User: The target is a flavin reductase from Micromonospora, with this sequence: MSENRSQQHRDRRPMPDPHEPVSPSWQCRDCGREWPCPSRRQILLDEYRQQSTNLRVYLATCLTSATQDLTANPADLRDRFLGWVPHRVWS

The starting nanobody, numbered sequentially along its chain, is: QVQLQESGGGLVQPGGSLRLSCAASGFTFSDYAMSWVRQAPGEGREWVSSINPRGSNPYYADSVKGRFTIARDNVKNTLYLLMDSLKSDDTAVYYCARASIKSRGGSVSWGQGTQVTVSS

The predicted pose of the binder on its target:
């Protein structure tokens, strides 16, 4: 008898990661704040520990894509998406 | 699959100019924002510039702002980096990159890079 039938159902699409953005509003799916929300920022810093350049590439991609959906001042958008990212990772 | 091929690198004197190209295939180029990234000898990779799918609203790292221009041609599926006023600090392998807003950053696609050497 297969007692692992529910565990073997993992070939379905996985749930999205917590605090992902919603297009075209660029609000956080989970908390409704402007993306990247405080929770998402911490998740990204943890995931990209010691890889701040890869994080910047990802966020710059999001930033430039968001300019197609958002009409805010370009400098404000840059600050929102990139301004919180540490220049380099410390201990 | 996604293929990115950089070209246009070379040896240039300080103050010189170069234009890098990145030929893209295996995806709908005009649907994706694109980036340039560089890696100097013995250093990690550095984000240089990004441009949205329409080819507008470019963003630049402070280290290159005012000297470099990112551009794209969605008919030719080609990304460009126009580099002016080159300095020795610009010596690096330059990579074209595509990331997706719908996936975690671990799904960045890269080219093999093109070497730029600024030497007096």
């Amino acid at each position: 008898m297969s007692e692992n039938r529910s565990q073997q159902h993992r070939d379905r699409r996985p749930m999205p990661d917590p605090h992902e953005p919603v297009s075209p509003s660029w609000q956080c799916r989970d908390c409704g704040r402007e993306w990247p929300c405080p929770s998402r920022r911490q998740i990204l810093l943890d995931e990209y520990r010691q890889q701040s350049t890869n994080l910047r590439v990802y966020l710059a991609t999001c930033l430039t894509s968001a300019t197609q959906d958002l009409t805010a001042n370009p400098a404000d958008l840059r600050d929102r998406f990139l301004g919180w990212v540490p220049h380099r990772v410390w201990s | 699959q996604v293929q990115l091929q950089e070209s246009g690198g070379g040896l240039v004197q300080p103050g010189g100019s170069l234009r890098l190209s990145c030929a893209a295939s295996g995806f709908t180029f005009s649907d994706y924002a694109m980036s340039w990234v560089r890696q100097a000898p013995g250093e990690g990779r550095e984000w240089v510039s990004s441009i949205n799918p329409r080819g507008s609203n470019p963003y630049y790292a402070d280290s290159v702002k005012g000297r470099f221009t990112i551009a794209r041609d969605n008919v030719k599926n080609t990304l460009y980096l126009l580099m002016d006023s080159l300095k020795s600090d610009d010596t690096a392998v330059y990579y074209c990159a595509r990331a997706s807003i719908k996936s975690r950053g671990g799904s960045v696609s890269w080219g093999q890079g093109t070497q730029v050497t600024v030497s007096s």

Model: All structures and binding effects here are model predictions, and experiments might show something different.

User: What does A99→Q, in the binder's CDR3, do in the first round?

Model: It is predicted to be neutral. A99 rests against target T61, and glutamine keeps that contact while reaching target Y58. Elsewhere, binder N52 loses its hydrogen bond to target T67, and binder P53 and I101 part from target Q68 and W26, respectively. Gain and losses may cancel, and the starting design remains the running best.

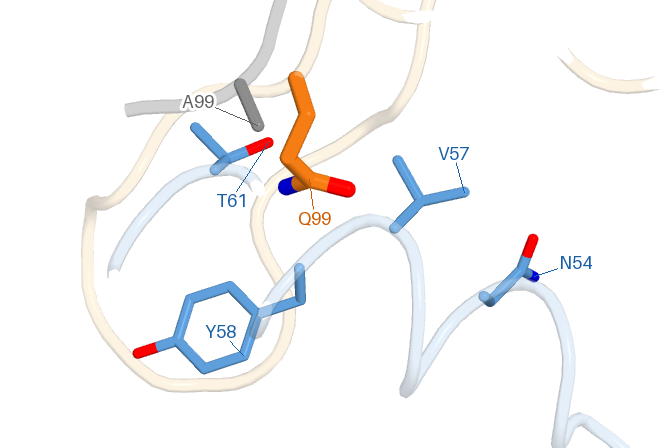
A99→Q is shown with target N54, V57, Y58 and T61, with the old side chain gray, the new one orange and target residues blue. Only one of the repeated predictions is pictured each time, with dashes for its possible hydrogen bonds; the text counts only contacts that most of the models share.

User: How about P53→A in CDR2?

Model: This mutation is predicted to be beneficial. Proline lies against target Q68, whereas alanine has no lasting contact, but binder N52 and N57 each gain a backbone hydrogen bond to target T64. Removing the rigid proline ring may let the loop settle against the target helix. A53 becomes part of the running best.

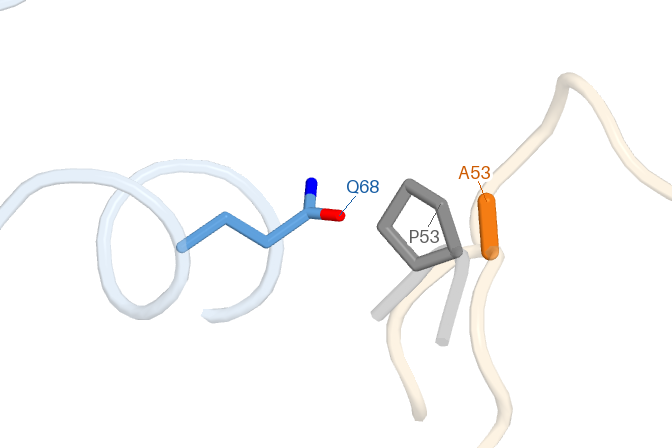
P53→A is shown beside target Q68.

User: And G105→N in CDR3?

Model: The change is predicted to be tolerated. Glycine only grazes target E47 and Y48, while asparagine makes a backbone hydrogen bond to Y48. That bond brings no clear advantage, so G105 stays.

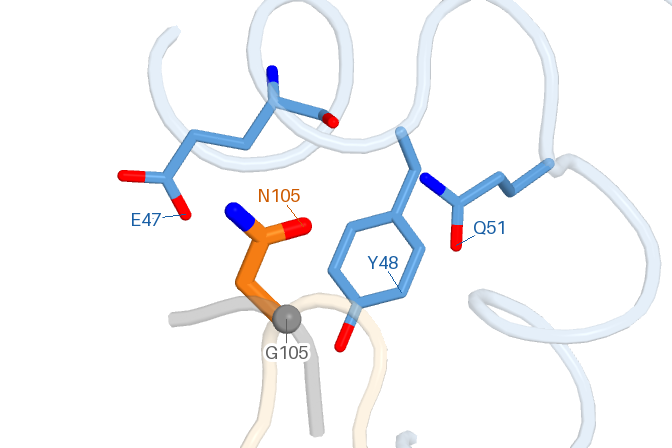
G105→N appears with target E47, Y48 and Q51.

User: What happens with I101→L in the same loop?

Model: A neutral effect is predicted. In the running best, I101 makes a backbone hydrogen bond to target Y58. Leucine instead sits against target T61 and C62, and binder R104 gains contact with target D17. These equally sized hydrophobic residues seem to serve about equally well, and I101 is retained.

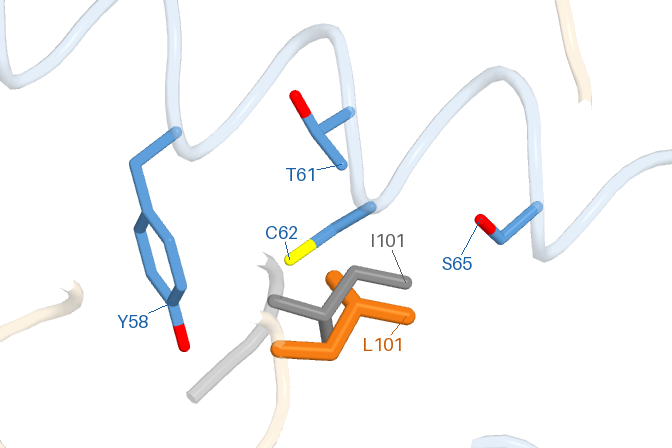
I101→L is drawn among target Y58, T61, C62 and S65.

User: What about I101→Y?

Model: Tyrosine is predicted to be damaging. It touches target W26 and C62, but the backbone hydrogen bond to target Y58 goes, as does the one between binder N57 and target T64. Leucine also gives up the Y58 bond without penalty, so the likelier problem is fitting a bulky ring into this site. The running best is unchanged.

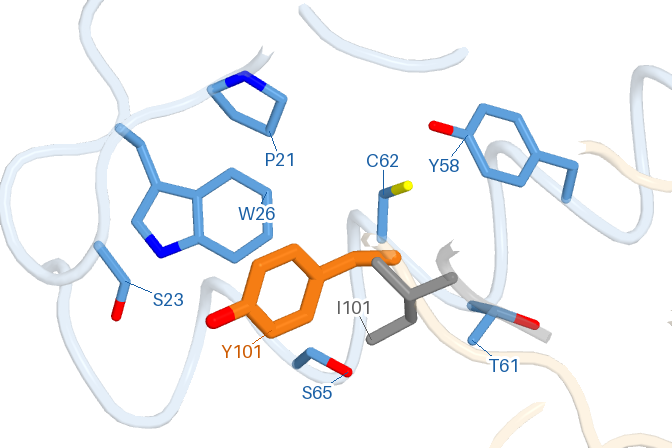
I101→Y is shown with target P21, S23, W26, Y58, T61, C62 and S65.

User: How does V108→I, further along CDR3, fare?

Model: It is predicted to be advantageous. Both residues lie against target N54 and V57, and isoleucine's extra carbon may fill the space along this helix more snugly. Over in CDR2, binder N52 also gains a hydrogen bond to the backbone of target T64, so the benefit need not be entirely local. I108 is carried forward with A53.

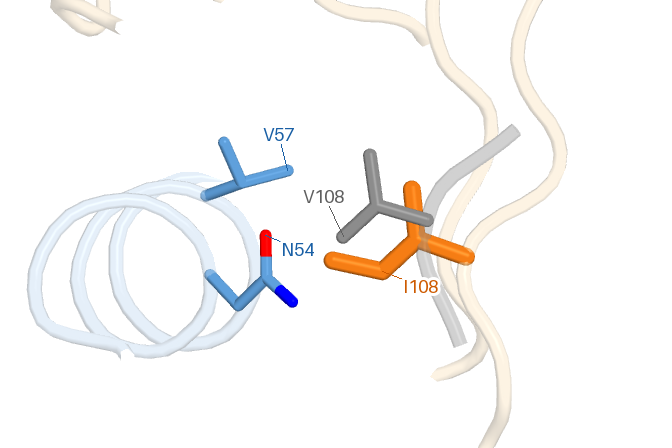
V108→I appears beside target N54 and V57.

User: What does G106→W in CDR3 do?

Model: The mutation is predicted to be deleterious. Glycine only brushes target Y48, whereas tryptophan hydrogen-bonds to it and presses against target Y48, N54 and Y58. The binder also shifts on the target, and its W47 gains contact with target R56. Making room for the large ring may displace the binder from a better arrangement, despite the added contacts. G106 stays.

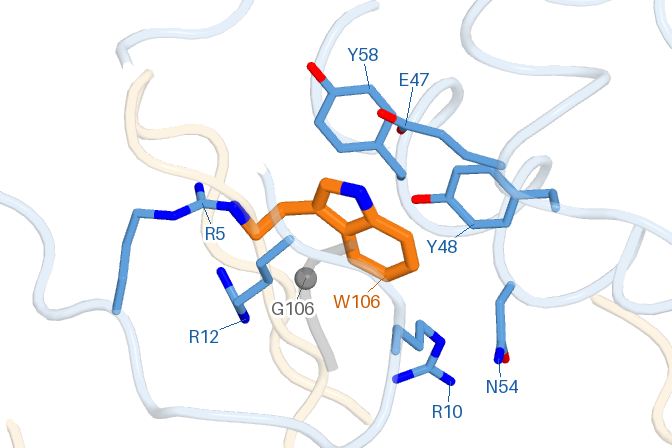
G106→W is drawn with target R5, R10, R12, E47, Y48, N54 and Y58.

User: And S107→D next door?

Model: That is predicted to be neutral. Neither serine nor aspartate makes a persistent contact with the target, so the new negative charge apparently has nothing to pair with or repel there. The running best keeps S107.

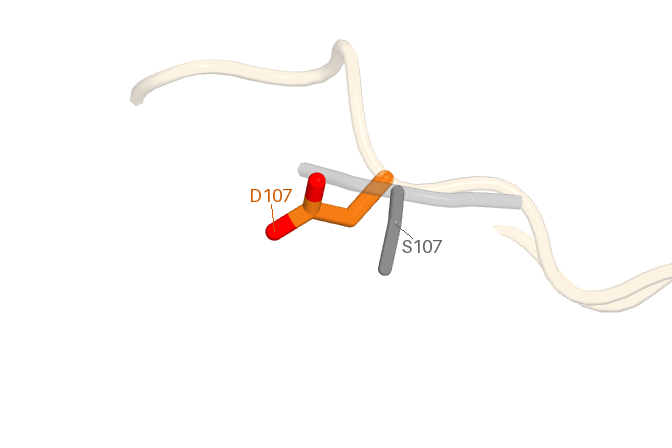
S107→D is shown with no target residue near enough to draw.

User: What if N57→S and Y59→T, in CDR2, come together with I108→L?

Model: The combination is predicted to be severely damaging. Binder Y59 spreads over target L63, T64, T67 and R78 and hydrogen-bonds to the backbone of target P74, while threonine reaches only L63. Binder S57 preserves the hydrogen bond to T67 but leans on T64 instead, and binder L108 still meets target N54 and V57. Binder N52 loses its hydrogen bonds to target T64 and T67.

Losing the broad tyrosine surface is a plausible cause, although this round cannot separate the three mutations. None is kept.

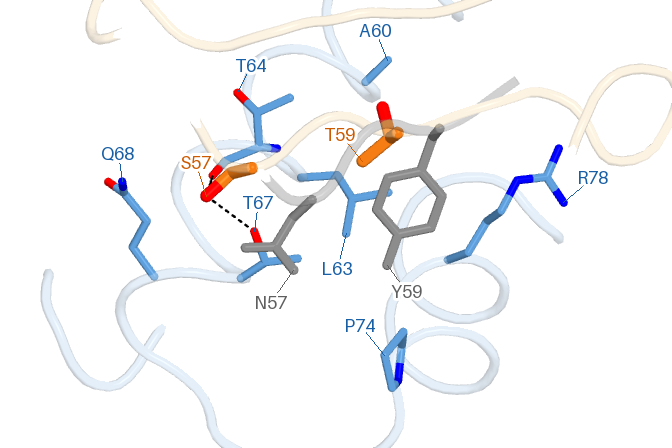
Y59→T and N57→S appear with target A60, L63, T64, T67, Q68, P74 and R78.

User: How does I101→V compare with the running best?

Model: Valine is predicted to be tolerated. In the current design, I101 nestles against target W26, T61 and C62. Valine holds those contacts and adds a backbone hydrogen bond to target Y58. A smaller aliphatic residue seems sufficient, but offers no clear gain, so I101 remains.

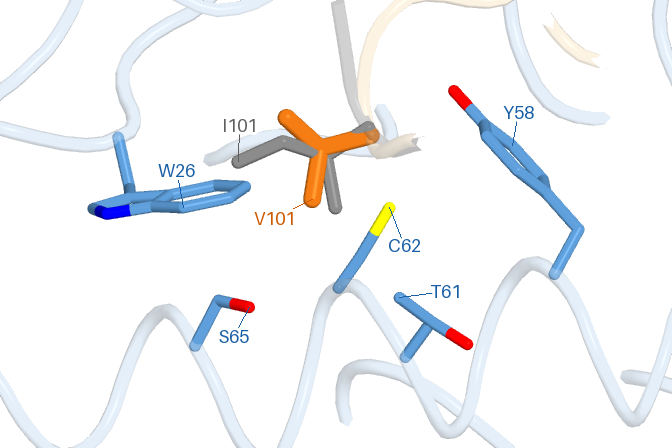
I101→V is shown among target W26, Y58, T61, C62 and S65.

User: What about N52→R in CDR2 with R104→N and I108→D in CDR3?

Model: Together they are predicted to be strongly deleterious. The variant cannot be placed reliably on the target, so its contacts are unknown. In the running best, binder N52 hydrogen-bonds to target T64 and T67, and binder I108 covers target N54 and V57. Binder R104 touches target D17 and forms a salt bridge with target E47, though it also lies near the like charge of target R40.

Removing that salt bridge, crowding CDR2 or putting a charge against hydrophobic V57 could each contribute. All three mutations are dropped.

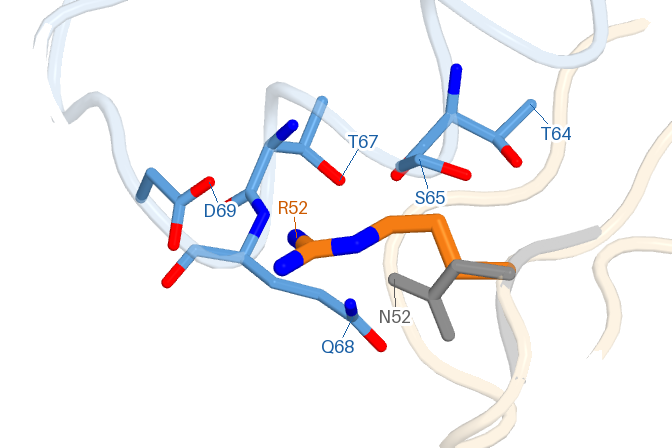
N52→R is overlaid on the earlier design's pose, with target T64, S65, T67, Q68 and D69.

User: What does Y59→W do alone?

Model: It is predicted to be damaging. Tryptophan still contacts target L63, T64 and R78, and it touches target P74, but it hydrogen-bonds to target T67 in place of the P74 backbone. Binder N52 loses its hydrogen bonds to T67 and the T64 backbone, and binder R54 leaves target Q68. The larger ring may unsettle the rest of CDR2. Y59 stays.

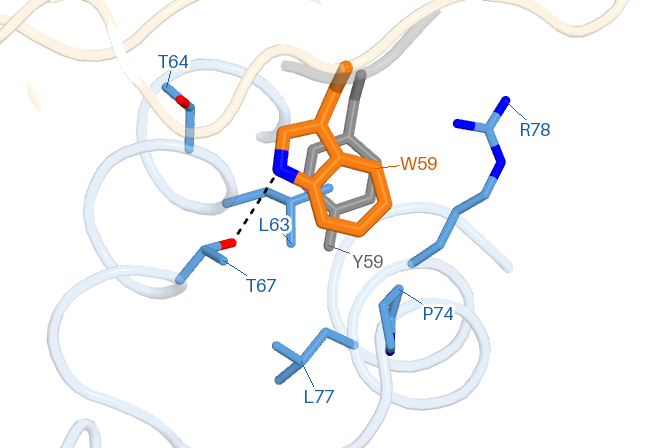
Y59→W is drawn with target L63, T64, T67, P74, L77 and R78.

User: And Y59→F?

Model: Here the effect is predicted to be neutral. Without the hydroxyl, phenylalanine cannot hydrogen-bond to the backbone of target P74, yet it lies against target L63, T64, T67, P74 and R78. This suggests that the ring supplies most of tyrosine's contribution. The running best still carries Y59.

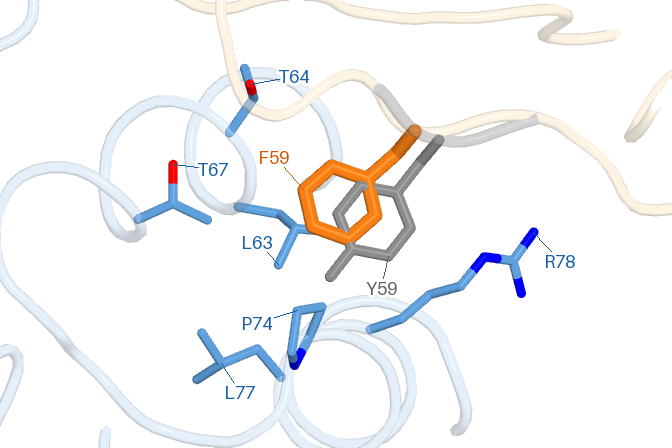
Y59→F appears with target L63, T64, T67, P74, L77 and R78.

User: How about Y59→L?

Model: Leucine is predicted to be deleterious. It touches target A60, L63 and T64 but no longer reaches target T67, P74 or R78. Binder I101 gains a backbone hydrogen bond to target Y58, which does not compensate. Hydrophobicity alone seems insufficient at binder position 59, where the reach and flat shape of a six-membered ring appear to fit best. Y59 is retained.

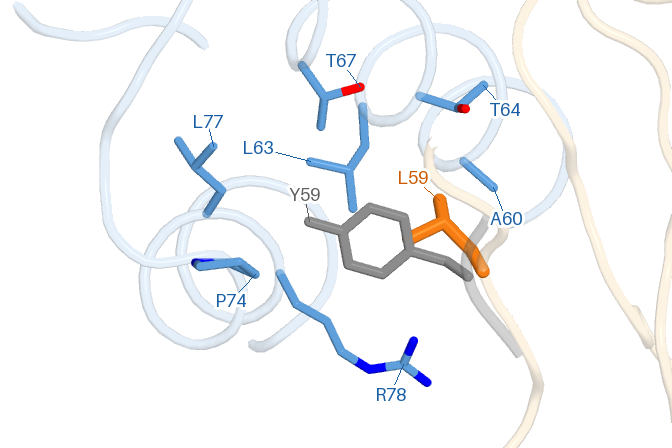
Y59→L is shown with target A60, L63, T64, T67, P74, L77 and R78.

User: What happens with S50→T in CDR2?

Model: This mutation is predicted to be damaging. Serine touches target A60, and threonine extends to target T64 as well. Meanwhile, binder N52 loses its hydrogen bonds to target T64 and T67. The added methyl group may interfere with the close approach those bonds require. S50 stays.

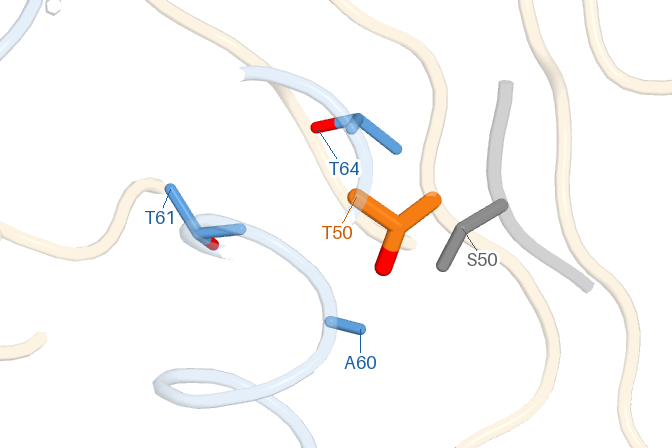
S50→T is drawn beside target A60, T61 and T64.

User: What about A99→N, S100→M and S103→K, all in CDR3?

Model: The set is predicted to be highly damaging. Beforehand, binder A99 rests on target T61, binder S100 skims target Y58, and binder S103 just reaches target D17 and E20. The variant has no dependable placement, so there are no new contacts to explain the result. Larger side chains might crowd the interface or reshape the loop, but no single mutation can be blamed. None is carried forward.

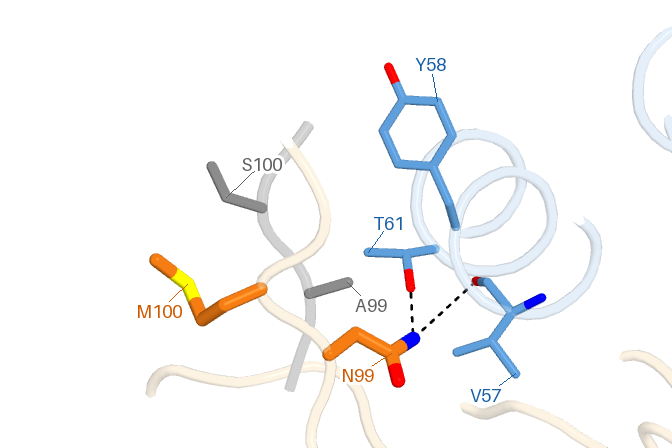
A99→N and S100→M appear with target V57, Y58 and T61.

User: How do N52→Y and N57→Y in CDR2 fare alongside I101→L?

Model: This combination is predicted to be beneficial. Binder N52's hydrogen bonds to target T64 and T67 give way to a tyrosine that lies over target T64, S65 and Q68 and hydrogen-bonds to target R5. Binder Y57 keeps contact with T67, extends onto Q68 and moves its hydrogen bond from T67 to Q68. Binder L101 retains target T61 and C62, loses target W26 and gains a backbone hydrogen bond to target Y58.

Elsewhere, binder A33 replaces binder A99 against T61, binder W47 gains target R56, and binder R54 leaves Q68. Binder Y59 switches its hydrogen bond from the target's P74 backbone to T67.

The new rings may cover the helix more broadly while still offering polar groups. I101→L alone is neutral in an earlier design, which points toward the tyrosines, but neither is tested separately. All three mutations enter the running best.

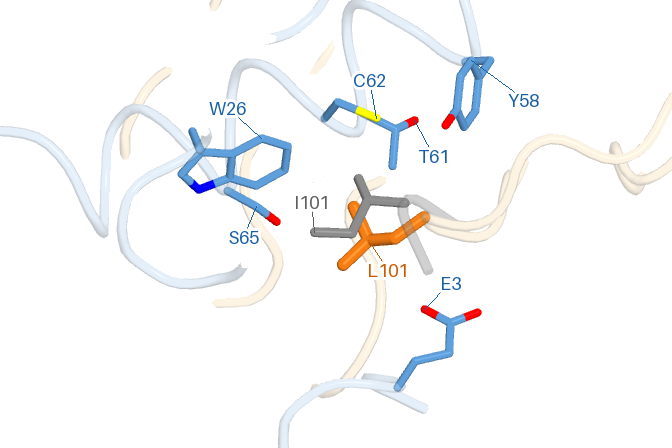
I101→L is shown with target E3, W26, Y58, T61, C62 and S65.

User: What does S50→T do in this design?

Model: Now it is predicted to be tolerated. Serine and threonine both touch only target A60. The earlier penalty coincides with the loss of binder N52's hydrogen bonds, and with tyrosine at that position, those bonds are no longer there to disturb. The cost of the methyl group thus seems to depend on its neighbors. With no clear gain, S50 stays.

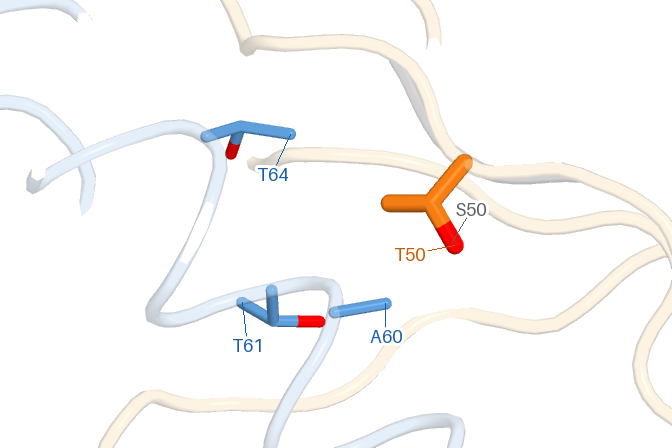
S50→T appears with target A60, T61 and T64.

User: Which design is best overall?

Model: It carries N52→Y, P53→A, N57→Y, I101→L and V108→I. Together these are predicted to be strongly advantageous over the start, and the interface is modelled with confidence.

Its sequence is: QVQLQESGGGLVQPGGSLRLSCAASGFTFSDYAMSWVRQAPGEGREWVSSIYARGSYPYYADSVKGRFTIARDNVKNTLYLLMDSLKSDDTAVYYCARASLKSRGGSISWGQGTQVTVSS

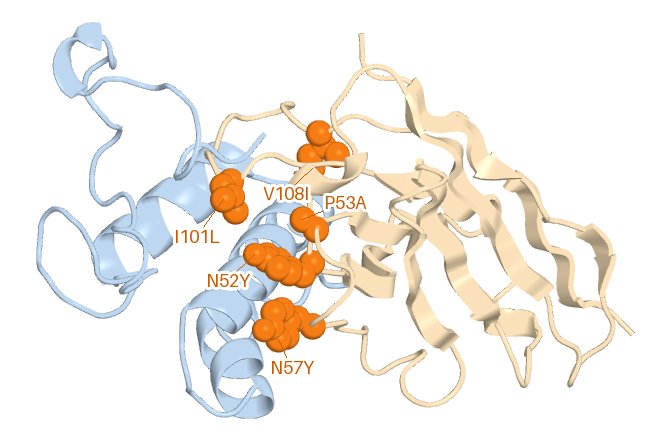
The whole final complex has the target in pale blue and the binder in pale orange, with side chains that differ from the start as orange spheres.

User: What does this target want from a binder?

Model: The predictions favor close coverage of the target's helical surface from T53 to Q68. In CDR2, that means tyrosine or phenylalanine at binder position 59, spanning target L63, T64 and R78. Tyrosines at binder positions 52 and 57 are favored in combination with L101, and alanine is preferred over proline at 53. In CDR3, the predictions favor isoleucine, leucine or valine at 101, against target T61 and C62, and isoleucine over valine at 108, against target N54 and V57.

The framework supplies further modelled contacts, although no mutation tests them. Binder V37 and R45 meet target T53, binder W47 covers target R56, V57, A60 and L82, and binder Y60 and D62 hold target R78 through a backbone hydrogen bond and a salt bridge.

The predictions disfavor tryptophan or leucine at binder position 59, tyrosine at 101, tryptophan at 106, and threonine at 50 in the design with N52. They also weigh heavily against the combined mutations that include aspartate at 108 or larger residues at 99, 100 and 103, though the individual causes are unresolved. Extra bulk appears useful only where it fits the surrounding interface.